The target was a PPC domain-containing protein from Thermoplasma, with this sequence: MYSKIEGSIITARFDKETDFFTDLVDLCNKYEVKSGTVLWAIGMLKEFQIGYWNGNDYEKETFRERLELVSLHGSIAENDPRFHIHAAGARGNHGIVGGHLFSAKVDPLVEIQIMKITGFSMSRELDNSDGLYKLVIK

The starting design was a 63-residue minibinder: VVDLPKLLRRSKDAFRSNEANARGPGGRDTEEGKGLSKKEKKALLKRKFAAFFKRRLAAALAQ

Predicted complex (target, then binder):
């Protein structure tokens, strides 16, 4: 992993065959990002596991081939689930698949930019009415 | 030289975060954990962490 910071903006390159969320945790811990934003990512992911919330559960699908990242963004909170990320990837036929990102592996690389937030905090709290962890801003 | 206490601490943090992400914002069991007792879920997580840490340790020693 290669990274630099300027002000609150952190830019990194994730390397081949690493786990995307493991790299993101390591990046956030390196710069002490407790609350933040994933502004964008580009590059390619494989073993791309996405889900769709059907009102009761996530309908998940995994795409094994490498996908070109069209969009990847989300929020970083202080507690679990730390990341809330949606992503869209293009297949070799340029068809796009996207949803809530659960898991992915980097191949050949990912370039990513995150923003560190210090003026307020973000956390996740379980709402027993629907069983969802919801964003709380303080 | 590998700093084992630091690697272990960071590996526990990364593993916890990855498991929480796999459950998603709905707080549901993973596919692996569905139908397991509390004791069986703990045993599953212990095995998964051991495999995860073994991979991270091997990568650190290869540097």
């Amino acid at each position: 992993m290669y990274s630099k910071i300027e002000g609150s903006i952190i830019t990194a390159r994730f390397d081949k065959e690493t786990d995307f969320f493991t790299d993101l945790v390591d990046l956030c811990n390196k710069y002490e990002v407790k609350s933040g934003t994933v502004l964008w990512a580009i590059g390619m992911l494989k073993e791309f596991q996405i889900g769709y919330w059907n009102g009761n559960d996530y309908e998940k699908e995994t795409f094994r081939e490498r996908l070109e990242l069209v969009s990847l963004h989300g929020s970083i909170a202080e507690n679990d689930p730390r990341f809330h990320i949606h992503a869209a990837g293009a297949r070799g036929n340029h068809g796009i698949v996207g949803g809530h990102l659960f898991s992915a592996k980097v191949d050949p690389l990912v370039e990513i930019q995150i923003m560190k937030i210090t003026g307020f905090s973000m956390s996740r709290e379980l709402d027993n009415s629907d069983g969802l962890y919801k964003l709380v801003i303080k | 030289v590998v700093d084992l206490p630091k690697l272990l601490r960071r590996s526990k943090d990364a593993f916890r975060s990855n498991e929480a992400n796999a459950r998603g914002p709905g707080g549901r069991d993973t596919e692996e954990g569905k139908g397991l007792s509390k004791k069986e879920k703990k045993a599953l997580l212990k095995r998964k962490f051991a495999a995860f840490f073994k991979r991270r340790l091997a990568a650190a020693l290869a540097q």

The site considered here included a helical stretch of the target bearing Phe21, Thr22, Val25 and Asp26, strands bearing Tyr58, Lys60, His84, Phe102 and Tyr133, and loops bearing Asp57 and Asp80. The binder had two helices joined by a long loop, and the starting design could not be placed on the target with confidence.

All structures and effects described here were computed, and none was measured.

## Mutant 1: position 24

Phenylalanine in place of Gly24, in the binder's loop, left predicted binding about the same. The pose was uncertain with either residue, so the added ring could not be assigned a partner.

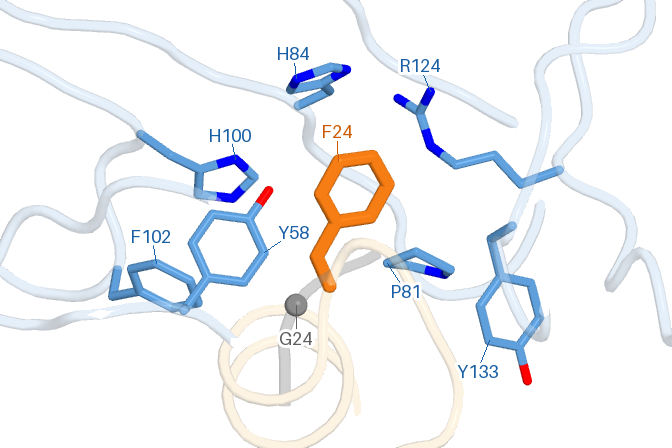
Phenylalanine in place of Gly24 near target Tyr58, His84 and Phe102, with the old side chain in gray, the new in orange and target residues in blue. In every panel, a dashed line is a polar contact in that particular model; some don't hold up in repeat predictions, and the text doesn't count them.

## Mutant 2: position 18

Methionine in place of Asn18 gave a poorer predicted binder. The first helix exchanged a polar amide for a hydrophobic chain, but no reliable pose showed why this mattered.

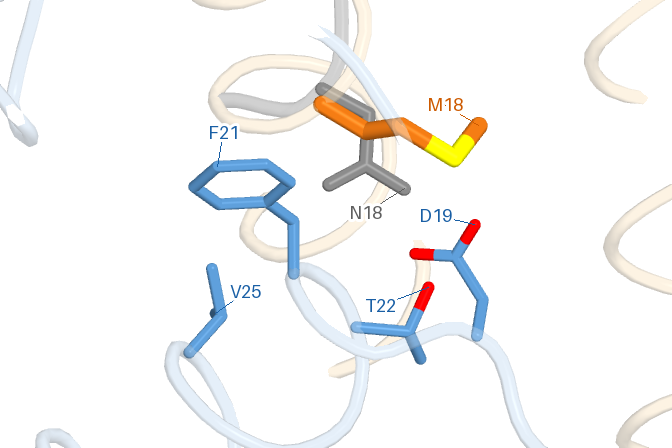
Methionine in place of Asn18, with target Asp19, Phe21, Thr22 and Val25.

## Mutant 3: position 20

Computed binding went down with phenylalanine in place of Ala20. This added considerable bulk to the first helix, and the binder's position stayed unresolved.

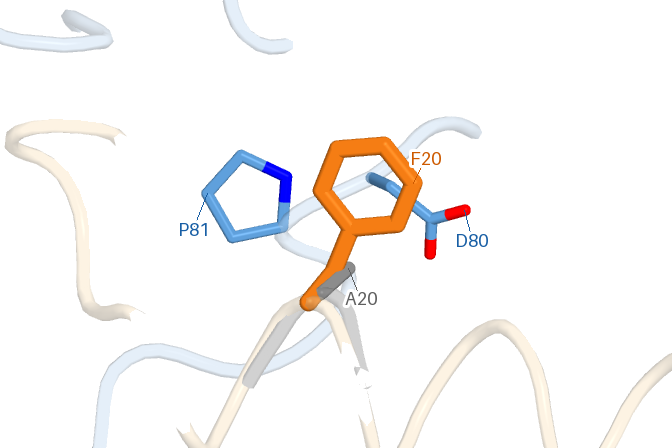
Phenylalanine in place of Ala20, with target Asp80 and Pro81.

## Mutant 4: position 13

Tyrosine in place of Asp13 was predicted to be damaging. The first helix lost a negative charge and gained a ring, with no dependable contacts to explain the decline.

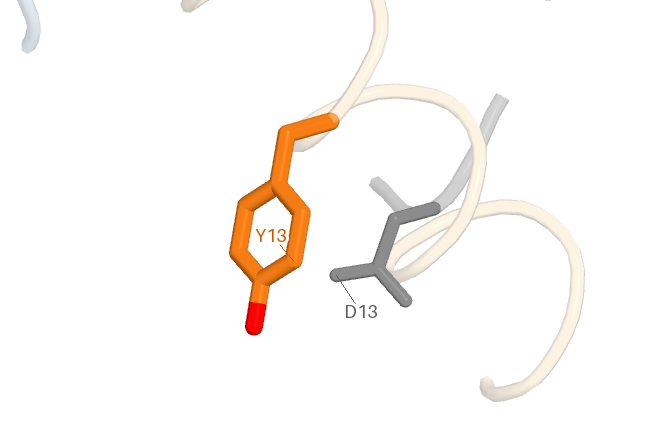
Tyrosine in place of Asp13, with the old binder laid onto the new pose and no target residue near enough to draw.

## Mutant 5: positions 21 and 28

Tyrosines in place of Asn21, in the first helix, and Arg28, in the loop, were predicted to weaken binding. The pose remained uncertain and the two effects could not be separated. The starting design was still the running best.

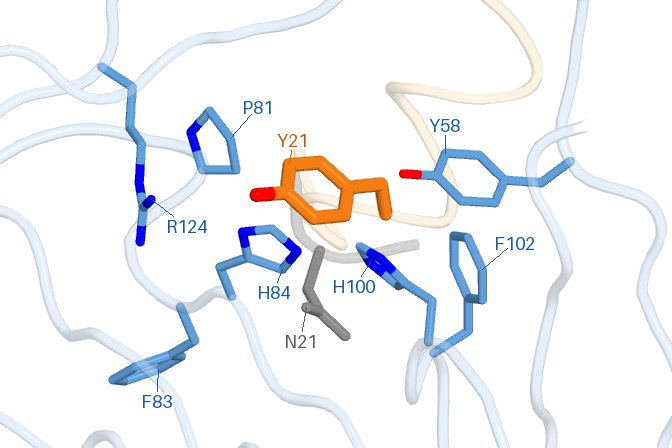
Tyrosine in place of Asn21, with target residues including Tyr58, Phe83, His84 and Phe102.

## Mutant 6: position 25

Isoleucine in place of Pro25 was predicted to strengthen binding. The binder now took up a definite pose. Ile25, in the loop, lay against target His84, while its backbone hydrogen-bonded to Tyr58 and to the backbone of Tyr133.

Proline has no backbone NH to donate and restricts the shape of a loop. Removing it probably let this segment pair with the target, with the branched side chain adding hydrophobic contact. This mutant became the running best.

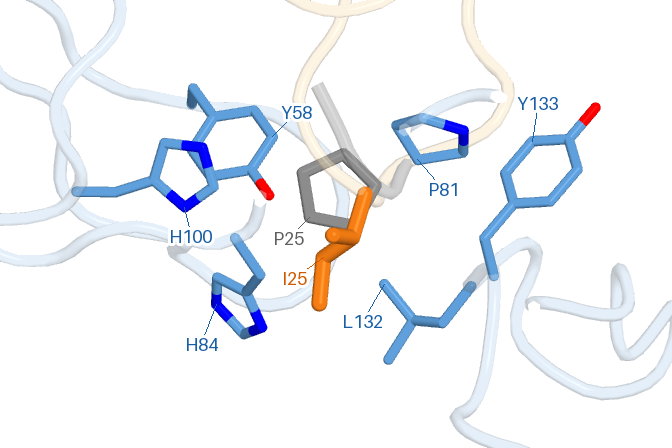
Isoleucine in place of Pro25, with target Tyr58, His84 and Tyr133.

## Mutant 7: positions 22 and 23

Predicted binding was far weaker with glycine in place of Ala22 and tyrosine in place of Arg23. In the running best, the backbone of Ala22 had hydrogen-bonded to target Lys60, and Arg23 had grazed Tyr58 and Phe102. The mutant lost its defined pose. Glycine may have loosened the end of the first helix, or tyrosine may have fitted badly.

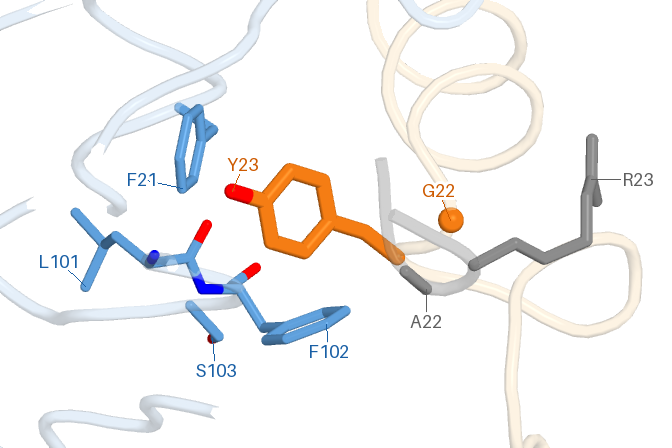
Glycine in place of Ala22 and tyrosine in place of Arg23, laid onto the earlier design's pose beside target Phe21 and Phe102.

## Mutant 8: position 27

Methionine in place of Gly27 made a much poorer predicted binder. This loop glycine had only brushed target Gly131 and Tyr133, yet without it the binder could no longer be placed reliably. Perhaps there was no room for a side chain, or the loop needed backbone angles that glycine adopts most easily.

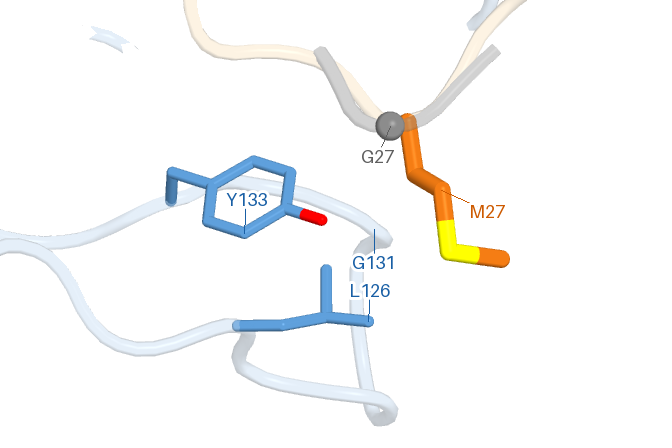
Methionine in place of Gly27, with target Leu126, Gly131 and Tyr133.

## Mutant 9: position 56

With glutamine in place of Arg56, in the second helix, computed binding went down. Arginine had formed a salt bridge with target Asp26, whereas the shorter, neutral glutamine made only slight contact with Thr22. Binder Ala14 also lost its packing against target Val25, and binder Arg28 against target Asp57. The charge pair therefore seemed to help seat the binder as a whole.

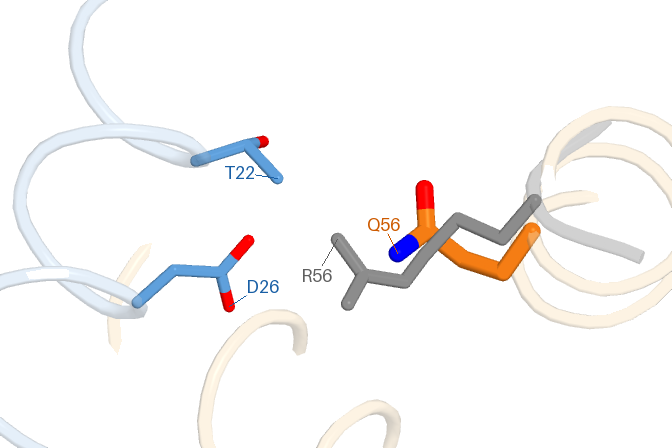
Glutamine in place of Arg56, with target Thr22 and Asp26.

## Mutant 10: position 22

Methionine in place of Ala22 was predicted to be advantageous. The backbone hydrogen bond to target Lys60 remained, and the longer side chain reached Phe102. A flexible, sulfur-containing chain suits an aromatic face, which plausibly explained the gain even though binder Arg28 stopped packing against target Asp57. Met22 joined Ile25 in the running best.

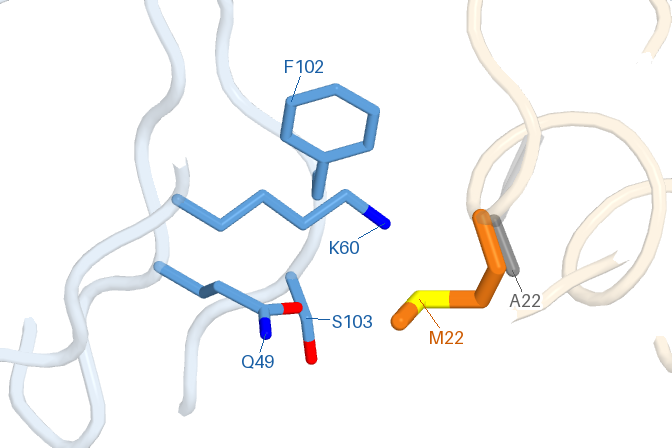
Methionine in place of Ala22, with target Gln49, Lys60 and Phe102.

## Mutant 11: positions 16 and 25

Histidine in place of Arg16, together with methionine in place of Ile25, gave weaker predicted binding. From the first helix, Arg16 had made a salt bridge with target Asp80, which histidine scarcely reached. Met25 kept the backbone hydrogen bonds and the His84 contact, and also packed against Pro81 and His100. The lost salt bridge was a likely cause, although methionine was not tested alone here and may have shared the blame.

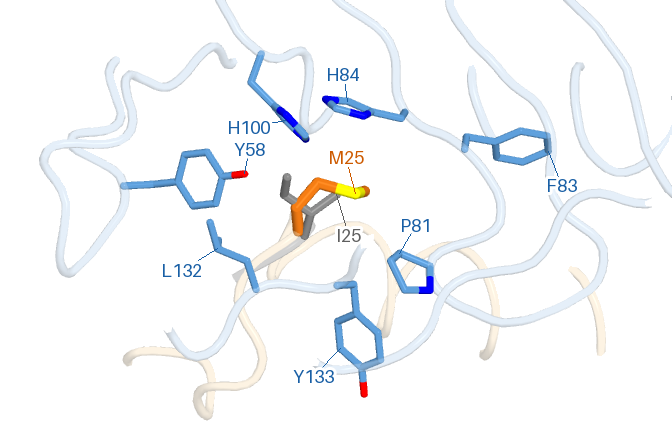
Methionine in place of Ile25, with target Tyr58, Pro81, His84, His100 and Tyr133.

## Mutant 12: positions 21 and 22

Histidine in place of Asn21 and asparagine in place of Met22 were predicted to be severely damaging. Asn21 had rested against target Phe21, and Met22 against Phe102. With both changed, no trustworthy pose remained. A bulkier residue at 21 or a short polar one at 22 could each have upset the fit against these rings.

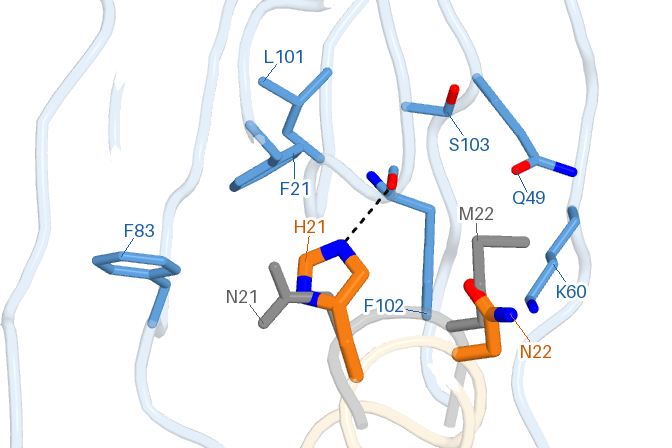
Histidine in place of Asn21 and asparagine in place of Met22, with target Phe21, Lys60 and Phe102.

## Mutant 13: positions 10 and 59

Computed binding went up with methionine in place of Arg10 and glutamine in place of Ala59. Neither original residue had touched the target consistently. Met10, in the first helix, now grazed target Asp26, and Gln59, in the second, grazed Glu17 and Thr18. Such light contacts did not clearly explain the gain or single out either substitution. Both entered the running best.

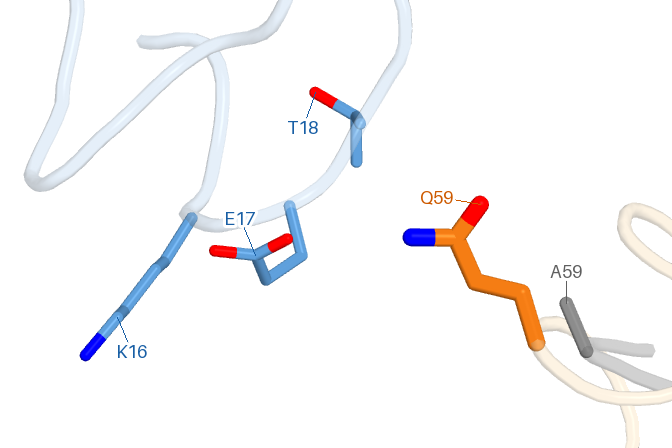
Glutamine in place of Ala59, with target Lys16, Glu17 and Thr18.

## Mutant 14: positions 10 and 22

Leucine in place of Met10 and glutamate in place of Met22 produced a poorer predicted binder. Leu10 lost the faint contact with target Asp26. Glu22 kept the backbone hydrogen bond to Lys60 but no longer packed against Phe102, and a new salt bridge between binder Asp13 and target Arg82 did not compensate. This fitted a preference for a hydrophobic chain at 22, although leucine may also have contributed.

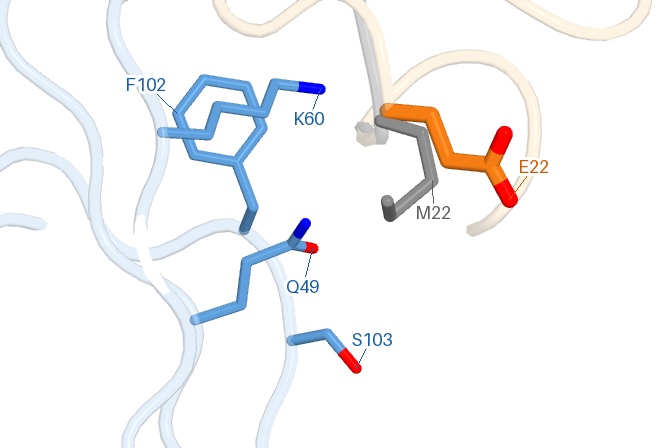
Glutamate in place of Met22, with target Gln49, Lys60 and Phe102.

## Mutant 15: positions 8 and 33

Predicted binding was stronger with lysine in place of Leu8, in the first helix, and phenylalanine in place of Gly33, in the loop. Neither position made lasting contact with the target before or after, so the contacts offered no explanation. Both substitutions were carried into the running best.

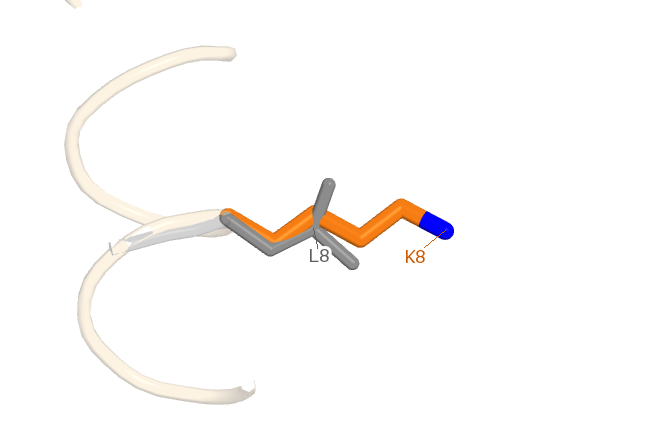
Lysine in place of Leu8, with no target residue near enough to draw.

## Mutant 16: position 28

Serine in place of Arg28 was predicted to be tolerated, with little change either way. Arginine had hydrogen-bonded to the backbone of target Asn56, whereas serine only brushed Asp57. Meanwhile, binder Ile25 gained packing against target Tyr133, and the backbone of binder Gly26 gained a hydrogen bond to target Tyr58, which may have offset the loss. The running best kept Arg28.

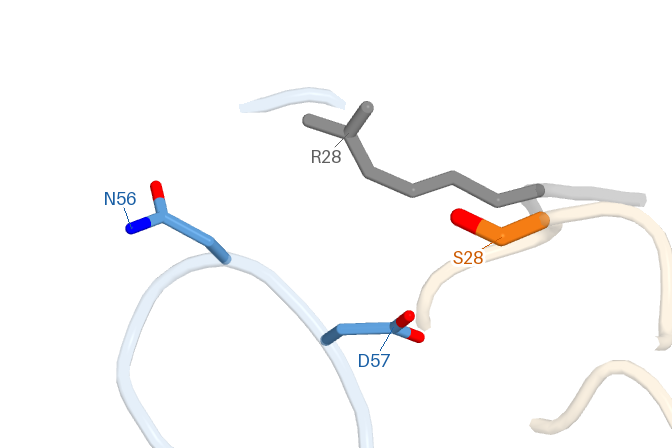
Serine in place of Arg28, with target Asn56 and Asp57.

## What the target wanted

Mutant 15 was the best design overall, a far better predicted binder than the start, with a confidently modelled interface. It carried Lys8, Met10, Met22, Ile25, Phe33 and Gln59: VVDLPKLKRMSKDAFRSNEANMRGIGGRDTEEFKGLSKKEKKALLKRKFAAFFKRRLAQALAQ

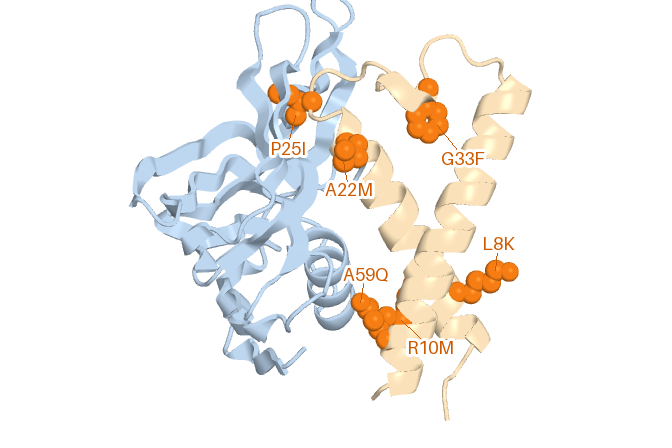
The whole final complex, with the target in pale blue, the binder in pale orange and side chains that differ from the start as orange spheres.

The predictions favored a hydrophobic center held by backbone hydrogen bonds: isoleucine at binder position 25, against target His84 and bonded to Tyr58 and Tyr133, and methionine at 22, against Phe102 and bonded to Lys60. Around it they favored positive charges facing the target's aspartates. Arg56 paired with Asp26, with the most direct support, while Arg16 paired with Asp80 and Lys34 with Asp57, although Lys34 was never varied.

The binder's first helix supplied the remaining fit in the model. Small Ala14 and Ala20 lay against target Val25 and Asp80, and Asn21 against Phe21. Polar Asp13 hydrogen-bonded to target Asn29, and Asn18 to Asp19 and Thr22. Position 28 accepted either arginine or serine.

The predictions argued against proline at 25, a bulky side chain at Gly27 and loss of the charge at 56. Less firmly, because they came from paired substitutions or uncertain poses, they also disfavored glycine or polar residues at 22, histidine at 16, and large hydrophobic or aromatic replacements at 13, 18, 20 and 21.